User: How does this starting nanobody sit on its target, a KPN_03553-type Fic domain protein from Pseudomonas viridiflava?

Nanobody: QVQLAETGGGLVQPGGARTLSCAASESSISDYAIGWYRQAPGKPRELVAEISRYSEANYGDSLKGRFTISRDNAANTVNLQMNNLAPEDTALYYCNAIGTFLRKFSEYWGQGTQVTVSS

Target: MRGAIKAYEALAQYQAHSMDSLLDAHKKMTEEILPDAGHFRRGGVGIHKGDEVVHVAPQADRVQVLMTDLLHWLEHTEDHSLILSCVFHYEFEFIHPFSDGNGRMGRLWQTLILGQWREIFYSLPIENTIKNNQKNYLLPALKQAGYRYEPSRQP

Computed backbone of the complex, before any changes:
């Protein structure tokens, strides 16, 4: 909880496409809890929906190159920040680059991507805003851009 | 959907150099991040080097400075330049391709090429 506040307070200093920003934010968020704060995981993880494993994340030795590609995509893709934030969040959760804290990191990065577009998003409770507007605004925009939002789009 | 073929293995003297090549067919290598792995007898397979779709390279910790990975999308190949080889570098070297994150996740392996550093 305190680590998340530290990371949110540093948002103005981060760049969304920066690996160093991403690792620093994870460090600030988790350094009081995790021995590997600020580093990508070295082990495998499963992604769960309730009791069911719905996705096995990529092996740890591939996290670096997959995150490099994702951040390069974020930097160079010309789409609306709303779409970028949603696609990034989806791909980030698929890669699952950290041993823990991926959910909070994904939401923090959505805030950062949207805040780079509109400063007001740094101040909004993004989790509630996204949840409340998902069906009305985000899902139609993702469908129009050709992205699948549902996990069934996994390989 | 992509087939990978490694070449360039063989016997080499200590201190020598060798270039391994990973050639792709059936698909363009430009859609994939490529890794070189090695496996010595009785040891787990380990990542030696990897290169992103955008030519950003990463290396195993002990291999930095001796090994260089590069991609040539026009030739549809990824090369691993290995310098100052030692007996502990003796292994079967594999090429691995992982697919674009935006379409789907795919993984492909080559059959491997043997590098043997004589003592």
């Amino acid at each position: 909880m305190r680590g998340a506040i530290k990371a949110y307070e540093a948002l103005a200093q981060y760049q969304a496409h920066s690996m160093d920003s991403l690792l620093d934010a994870h460090k600030k968020m988790t350094e009081e809890i995790l021995p590997d704060a600020g580093h990508f995981r070295r082990g495998g993880v499963g992604i769960h929906k309730g009791d069911e494993v719905v996705h096995v994340a990529p092996q740890a030795d591939r996290v670096q190159v997959l995150m490099t590609d994702l951040l390069h995509w974020l930097e160079h893709t010309e789409d609306h920040s709303l779409i970028l934030s949603c696609v990034f969040h989806y791909e980030f959760e698929f890669i699952h680059p950290f041993s823990d804290g991926n959910g909070r990191m994904g939401r923090l990065w959505q805030t950062l991507i949207l805040g780079q577009w509109r400063e007001i998003f740094y101040s909004l409770p993004i989790e509630n805003t996204i949840k409340n507007n998902q069906k009305n605004y985000l899902l139609p925009a993702l469908k129009q851009a050709g992205y699948r939002y549902e996990p069934s789009r996994q390989p | 959907q992509v087939q990978l073929a490694e070449t360039g293995g063989g016997l080499v003297q200590p201190g020598g150099a060798r270039t391994l090549s990973c050639a792709a067919s059936e698909s363009s290598i430009s859609d994939y991040a490529i890794g070189w792995y090695r496996q010595a007898p009785g040891k787990p397979r380990e990542l030696v080097a990897e290169i992103s779709r955008y030519s950003e390279a990463n290396y195993g910790d002990s291999l930095k400075g001796r090994f260089t990975i590069s991609r040539d999308n026009a030739a549809n190949t990824v090369n691993l330049q290995m310098n100052n080889l030692a007996p502990e570098d003796t292994a079967l070297y594999y090429c691995n391709a992982i697919g674009t994150f935006l379409r789907k996740f795919s993984e492909y392996w080559g059959q491997g090429t043997q590098v043997t550093v004589s003592s």

Model: Its CDR3 lays Ile98, Phe101, Leu102 and Phe105 across a largely hydrophobic surface that includes target Leu66, Leu70, Trp73, Val87 and Phe94. CDR1 and CDR2 follow a target helix from Val65 to His72, and framework Tyr37 hydrogen-bonds to target Asp61. Numbering is sequential along each chain, with no antibody scheme. All structures and binding changes here are predictions, not measurements.

User: How should Y54R+F101R+E107D rank against this parent sequence?

Model: Far below it in predicted binding. In the parent sequence, binder Tyr54 rests on target Asp69 and His72, and binder Phe101 on target Leu70, Trp73 and Glu91; binder Glu107 has no steady partner. The variant cannot be placed reliably. Arginine may suit the ring's oily surroundings poorly, but no mutation can be singled out.

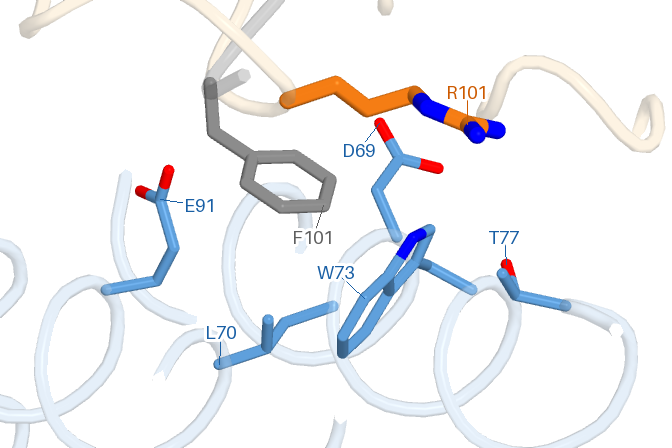
F101R near target Leu70, Trp73 and Glu91, with the old side chain gray, the new one orange and target residues blue. Dashes in these pictures mark polar contacts in a single prediction; the description keeps to bonds found in a majority of the models.

User: True or false: N58T+I98H+F101L binds about as well as the parent sequence.

Model: False; it is predicted to bind far worse, with no dependable bound structure. Binder Asn58 only grazes target Gln64, whereas binder Ile98 lies against target Arg62 and Leu66. A polar histidine there and a smaller leucine at 101 plausibly undermine CDR3's packing.

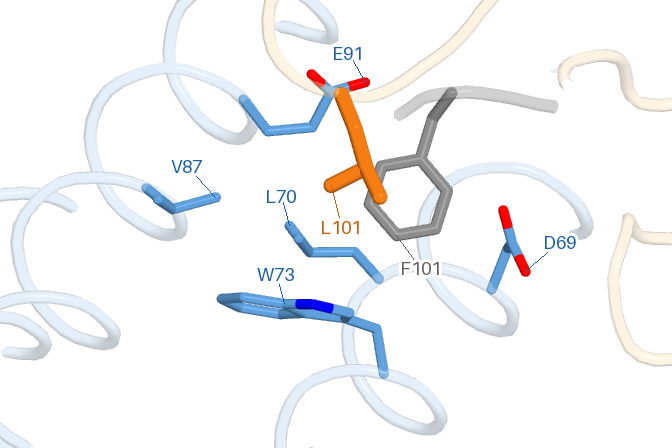
F101L beside target Leu70, Trp73, Val87 and Glu91.

User: Does E50I+S52Y+E107Y improve recognition of the target?

Model: No, predicted recognition worsens greatly, and no clear binding mode emerges. Binder Glu50 sits on target Val65, and binder Ser52 skims target Val65, Thr68 and Asp69. A tyrosine at 52 may be too bulky so near that helix, though the other mutations could contribute.

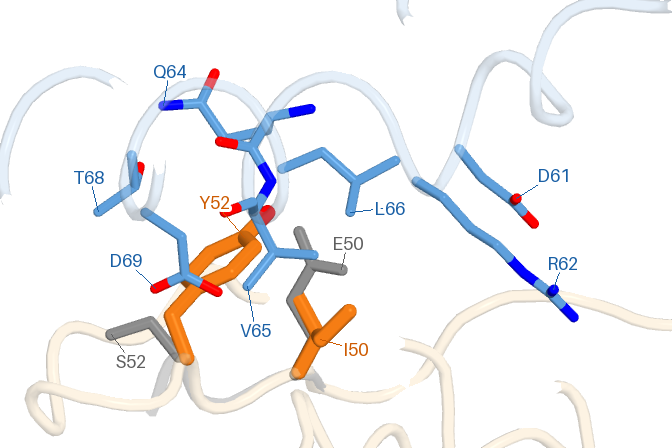
S52Y and E50I overlaid on the parent sequence's pose, near target Val65, Thr68 and Asp69.

User: How would binding shift with S52T+Y54R+F105I?

Model: It is expected to weaken sharply. The mutations enlarge binder Ser52 beside the helix and remove two binder rings: Tyr54, which meets target Asp69 and His72, and Phe105, which meets target Phe94. Lost packing is a possible cause, but the variant's placement is too uncertain to tell.

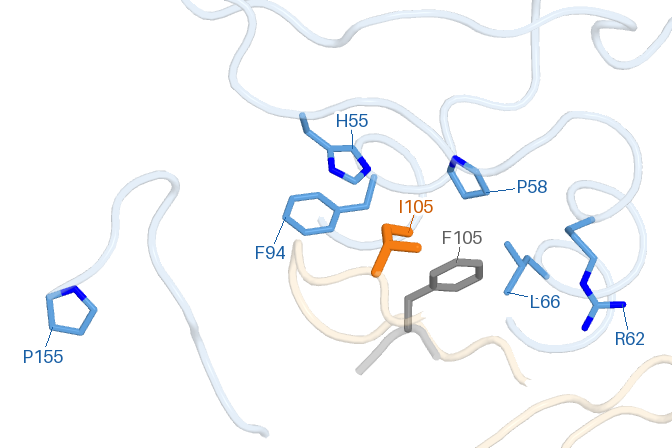
F105I among target Pro58, Arg62, Leu66 and Phe94.

User: Where does E56T+I98E+F105I rank?

Model: Far below the parent sequence, with no convincing modelled complex. Binder Glu56 originally touches target Thr68. Besides shortening it, this variant puts a charge beside target Leu66 and replaces the ring facing target Phe94, either of which could disrupt hydrophobic packing.

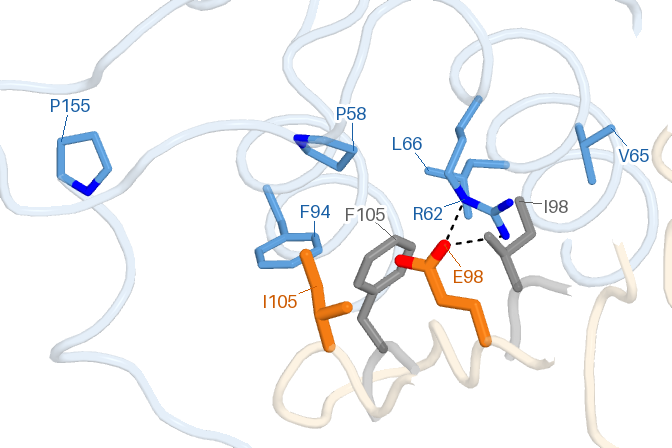
F105I and I98E near target Arg62, Leu66 and Phe94.

User: F101Y+R103G+K104R and the parent sequence bind about equally: true or false?

Model: False; the variant is predicted to bind better and becomes the parent sequence. The ring at binder position 101 leaves target Leu70, Trp73 and Glu91 for the target loop of Tyr147, Arg148 and Tyr149, hydrogen-bonding to the Tyr147 backbone. Binder positions 103 and 104, previously unengaged, now brush target Phe94, and binder Leu102 trades packing on target Glu91 for Lys143. Tyrosine's hydroxyl and glycine's flexibility may together favor this arrangement.

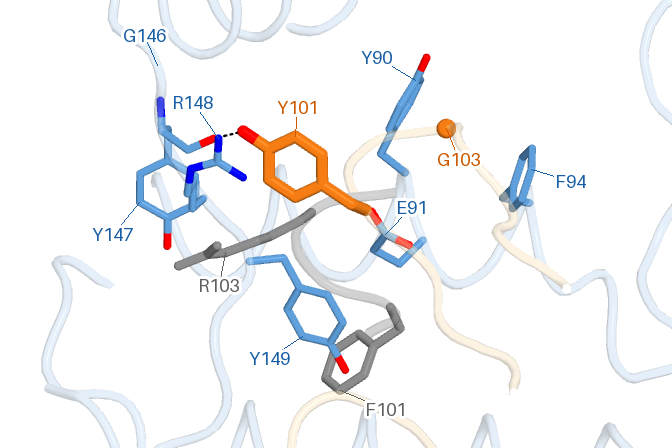
F101Y and R103G near target Phe94, Tyr147 and Arg148, with the earlier binder overlaid on the new pose.

User: Does I98E+Y101E+F105W confer better recognition?

Model: No, computed recognition is far worse, and the binder finds no reliable position. Glutamates replace binder Ile98, next to target Leu66, and binder Tyr101, on the target loop. Shielding those charges from water is probably costly, and tryptophan may crowd target Pro58 and Phe94.

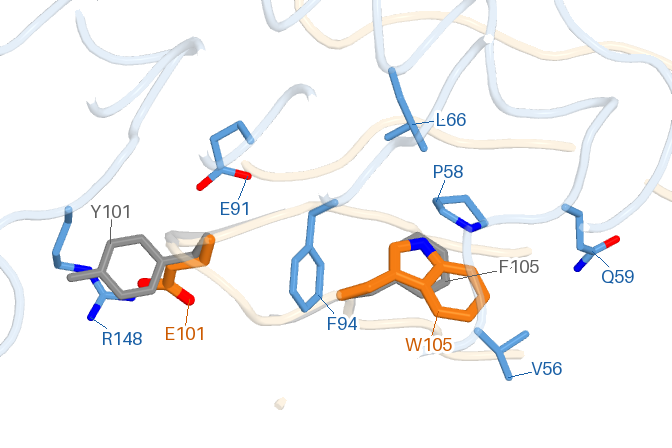
F105W and Y101E with target Pro58, Glu91, Phe94 and Arg148.

User: What would Y54R+S55G+E107D do to binding?

Model: It would likely weaken, according to the prediction. Binder Arg54 hydrogen-bonds to target Asp69 and His72 but lacks the tyrosine's packing on target Asp69 and Pro151. Binder position 55 stays unengaged. The shorter Asp107 loses binder Glu107's hydrogen bond to target Gln59, so the losses may outweigh the new bonds.

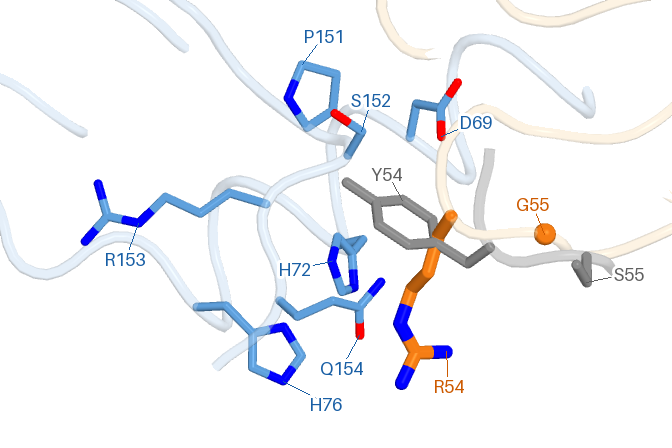
Y54R and S55G near target Asp69, His72 and Pro151.

User: How does I98V+G99R+F105L rank against the parent sequence?

Model: Above it in predicted binding, so these mutations carry forward. Binder Val98 still meets target Arg62 and Leu66, and binder Leu105 still meets target Pro58 and Phe94. Binder Thr100 now reaches target Leu66, suggesting that smaller hydrophobic side chains let CDR3 settle better. The gain comes although binder Arg99, replacing an unengaged glycine, nears the like charge of target Arg148, and binder Tyr37 loses its hydrogen bond to target Asp61.

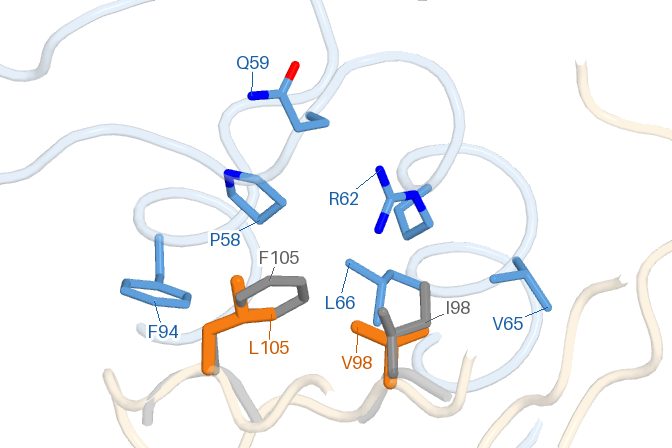
F105L and I98V beside target Pro58, Arg62, Leu66 and Phe94.

User: Is it true that Y101F+G103P+R104K leaves binding about equal?

Model: No; predicted binding is far worse. Lacking the hydroxyl, binder Phe101 leaves the target loop and returns to target Leu70 and Trp73. Binder Pro103, which has no backbone NH, loses glycine's backbone hydrogen bond to target Glu91 and bonds to target Arg153 instead, as does binder Leu102. Binder position 104 remains marginal. These substitute contacts apparently do not compensate.

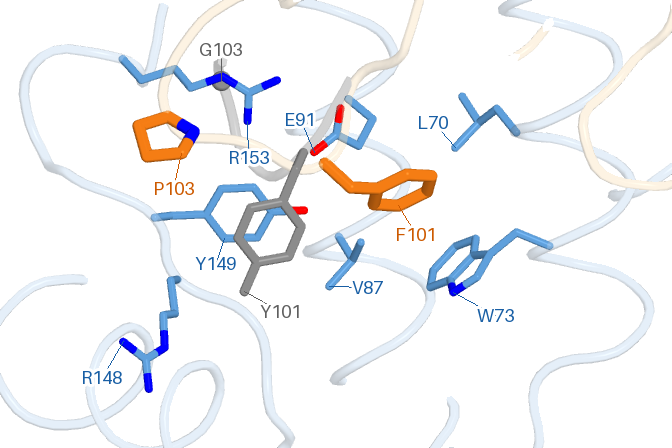
Y101F and G103P with target Leu70, Trp73, Glu91 and Arg153.

User: Is recognition improved by Y101F+G103R?

Model: No, it is predicted to worsen. Binder Phe101 slides to target Tyr149 and Glu150, losing the bond to target Tyr147. Binder Arg103 lies against target Tyr90 and Phe94 but lacks glycine's bond to target Glu91. This again suggests that the tyrosine and glycine pair matters, without separating their roles.

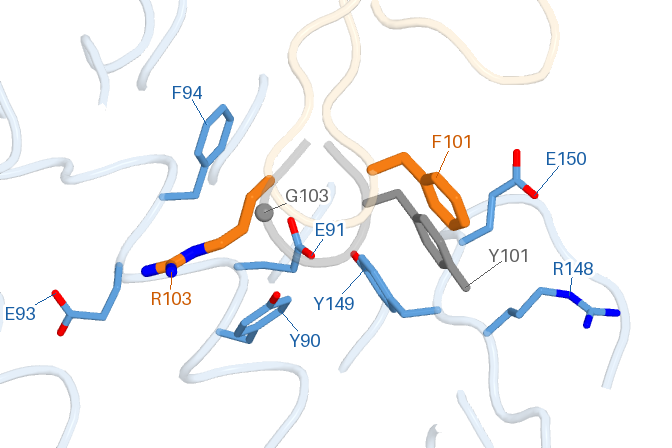
Y101F and G103R near target Tyr90, Phe94, Tyr149 and Glu150.

User: How would binding respond to N58S+R99Y?

Model: It is expected to weaken. Either residue at binder position 58 only grazes target Gln64. Binder Tyr99 removes the like-charge pairing with target Arg148 and makes slight contact with target Leu66. The contacts do not explain the decline.

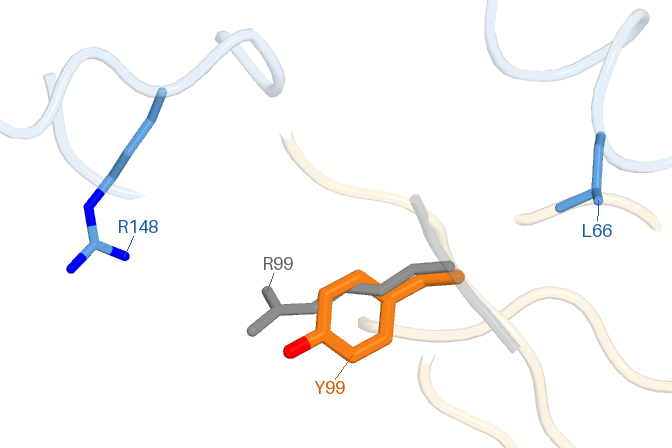
R99Y with target Leu66 and Arg148.

User: Where should Y54R+E107D be ranked?

Model: Above the parent sequence in predicted binding, and it takes over that role. Binder Arg54 lies along target His72 and His76, where tyrosine met target Asp69, His72 and Pro151. Binder Glu56 gains a hydrogen bond to target His72. By now binder Glu107 forms a salt bridge with target Arg62, and aspartate preserves it. The same pair fares worse alongside S55G with the earlier CDR3, so its value seems to depend on context.

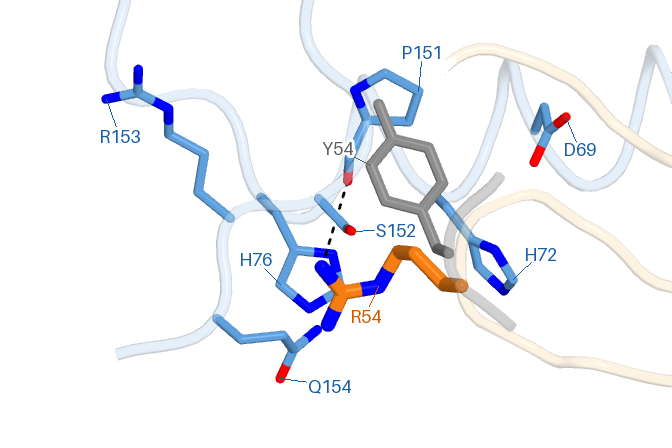
Y54R beside target Asp69, His72, His76 and Pro151.

User: True or false: S55G+E56T binds about as well as the parent sequence.

Model: True, they are predicted to be about level, and the parent sequence stays. Binder position 55 still has no steady partner. Binder Thr56 keeps target Thr68 but loses His72, while binder Arg54 gains a hydrogen bond to that histidine and leaves target His76. The exchanges may roughly cancel.

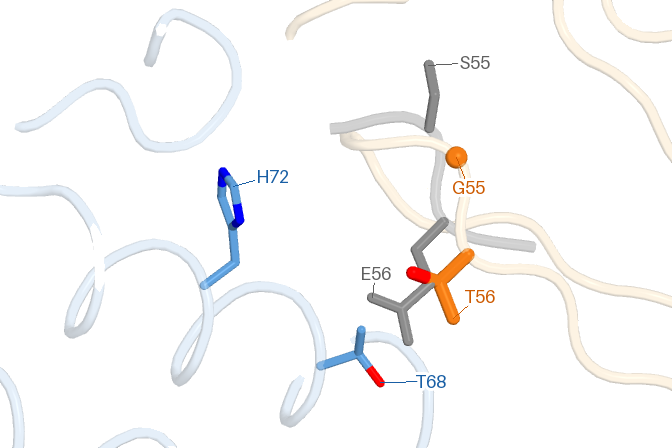
E56T and S55G near target Thr68 and His72.

User: Does A33K+R54Y+T100H improve recognition?

Model: No, predicted recognition falls steeply, leaving no trustworthy pose. Binder Ala33 sits against target Val65, and binder Thr100 fits against target Leu66 and Phe94 while hydrogen-bonding to target Glu91. Larger residues may fit neither site, and binder Arg54 is also removed from the target histidines, so the cause is unresolved.

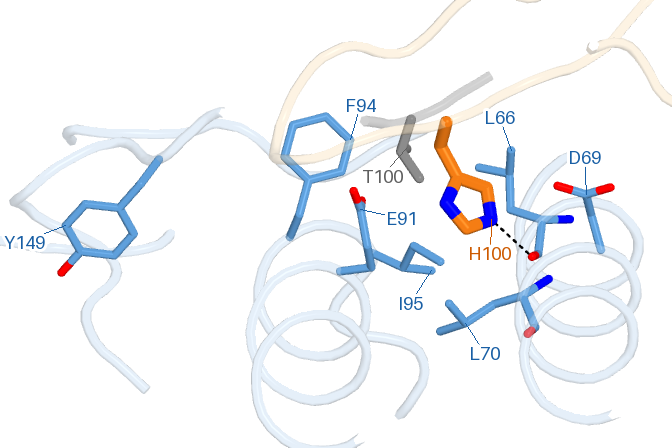
T100H among target Leu66, Glu91 and Phe94.

User: Which design is best overall?

Model: The one carrying Y54R+I98V+G99R+F101Y+R103G+K104R+F105L+E107D. It is predicted to bind far better than the start, with a confidently modelled interface.

Its sequence: QVQLAETGGGLVQPGGARTLSCAASESSISDYAIGWYRQAPGKPRELVAEISRRSEANYGDSLKGRFTISRDNAANTVNLQMNNLAPEDTALYYCNAVRTYLGRLSDYWGQGTQVTVSS

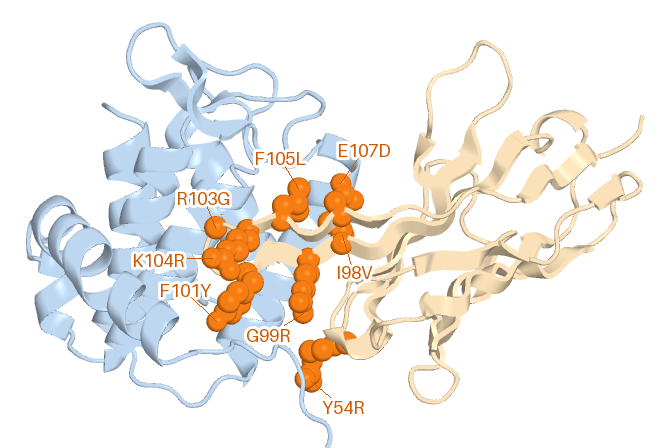
The final complex, with the target pale blue, the binder pale orange and side chains that differ from the start as orange spheres.

User: What does this target want from a binder?

Model: The predictions favor compact CDR3 side chains, Val98, Thr100 and Leu105, over target Pro58, Leu66 and Phe94. They favor binder Tyr101 bonding to the target Tyr147 backbone, paired with a flexible Gly103, and binder Leu102 resting on target Tyr90 and Lys143 while its backbone bonds to target Glu91.

Around that core, they favor a small binder Ala33 on target Val65, long polar binder Arg54 and Glu56 at target His72, and an acidic binder residue 107 opposite target Arg62. Framework Tyr37 and Arg45 add polar contacts with target Asp61.

They disfavor combinations that put polar or charged residues at binder position 98, add bulk at 33, 52 or 100, or replace Tyr101 and Gly103. Removing binder Arg99 is no assured gain, despite its like-charged neighbor. Because every variant combines mutations, these single-position preferences remain inferences.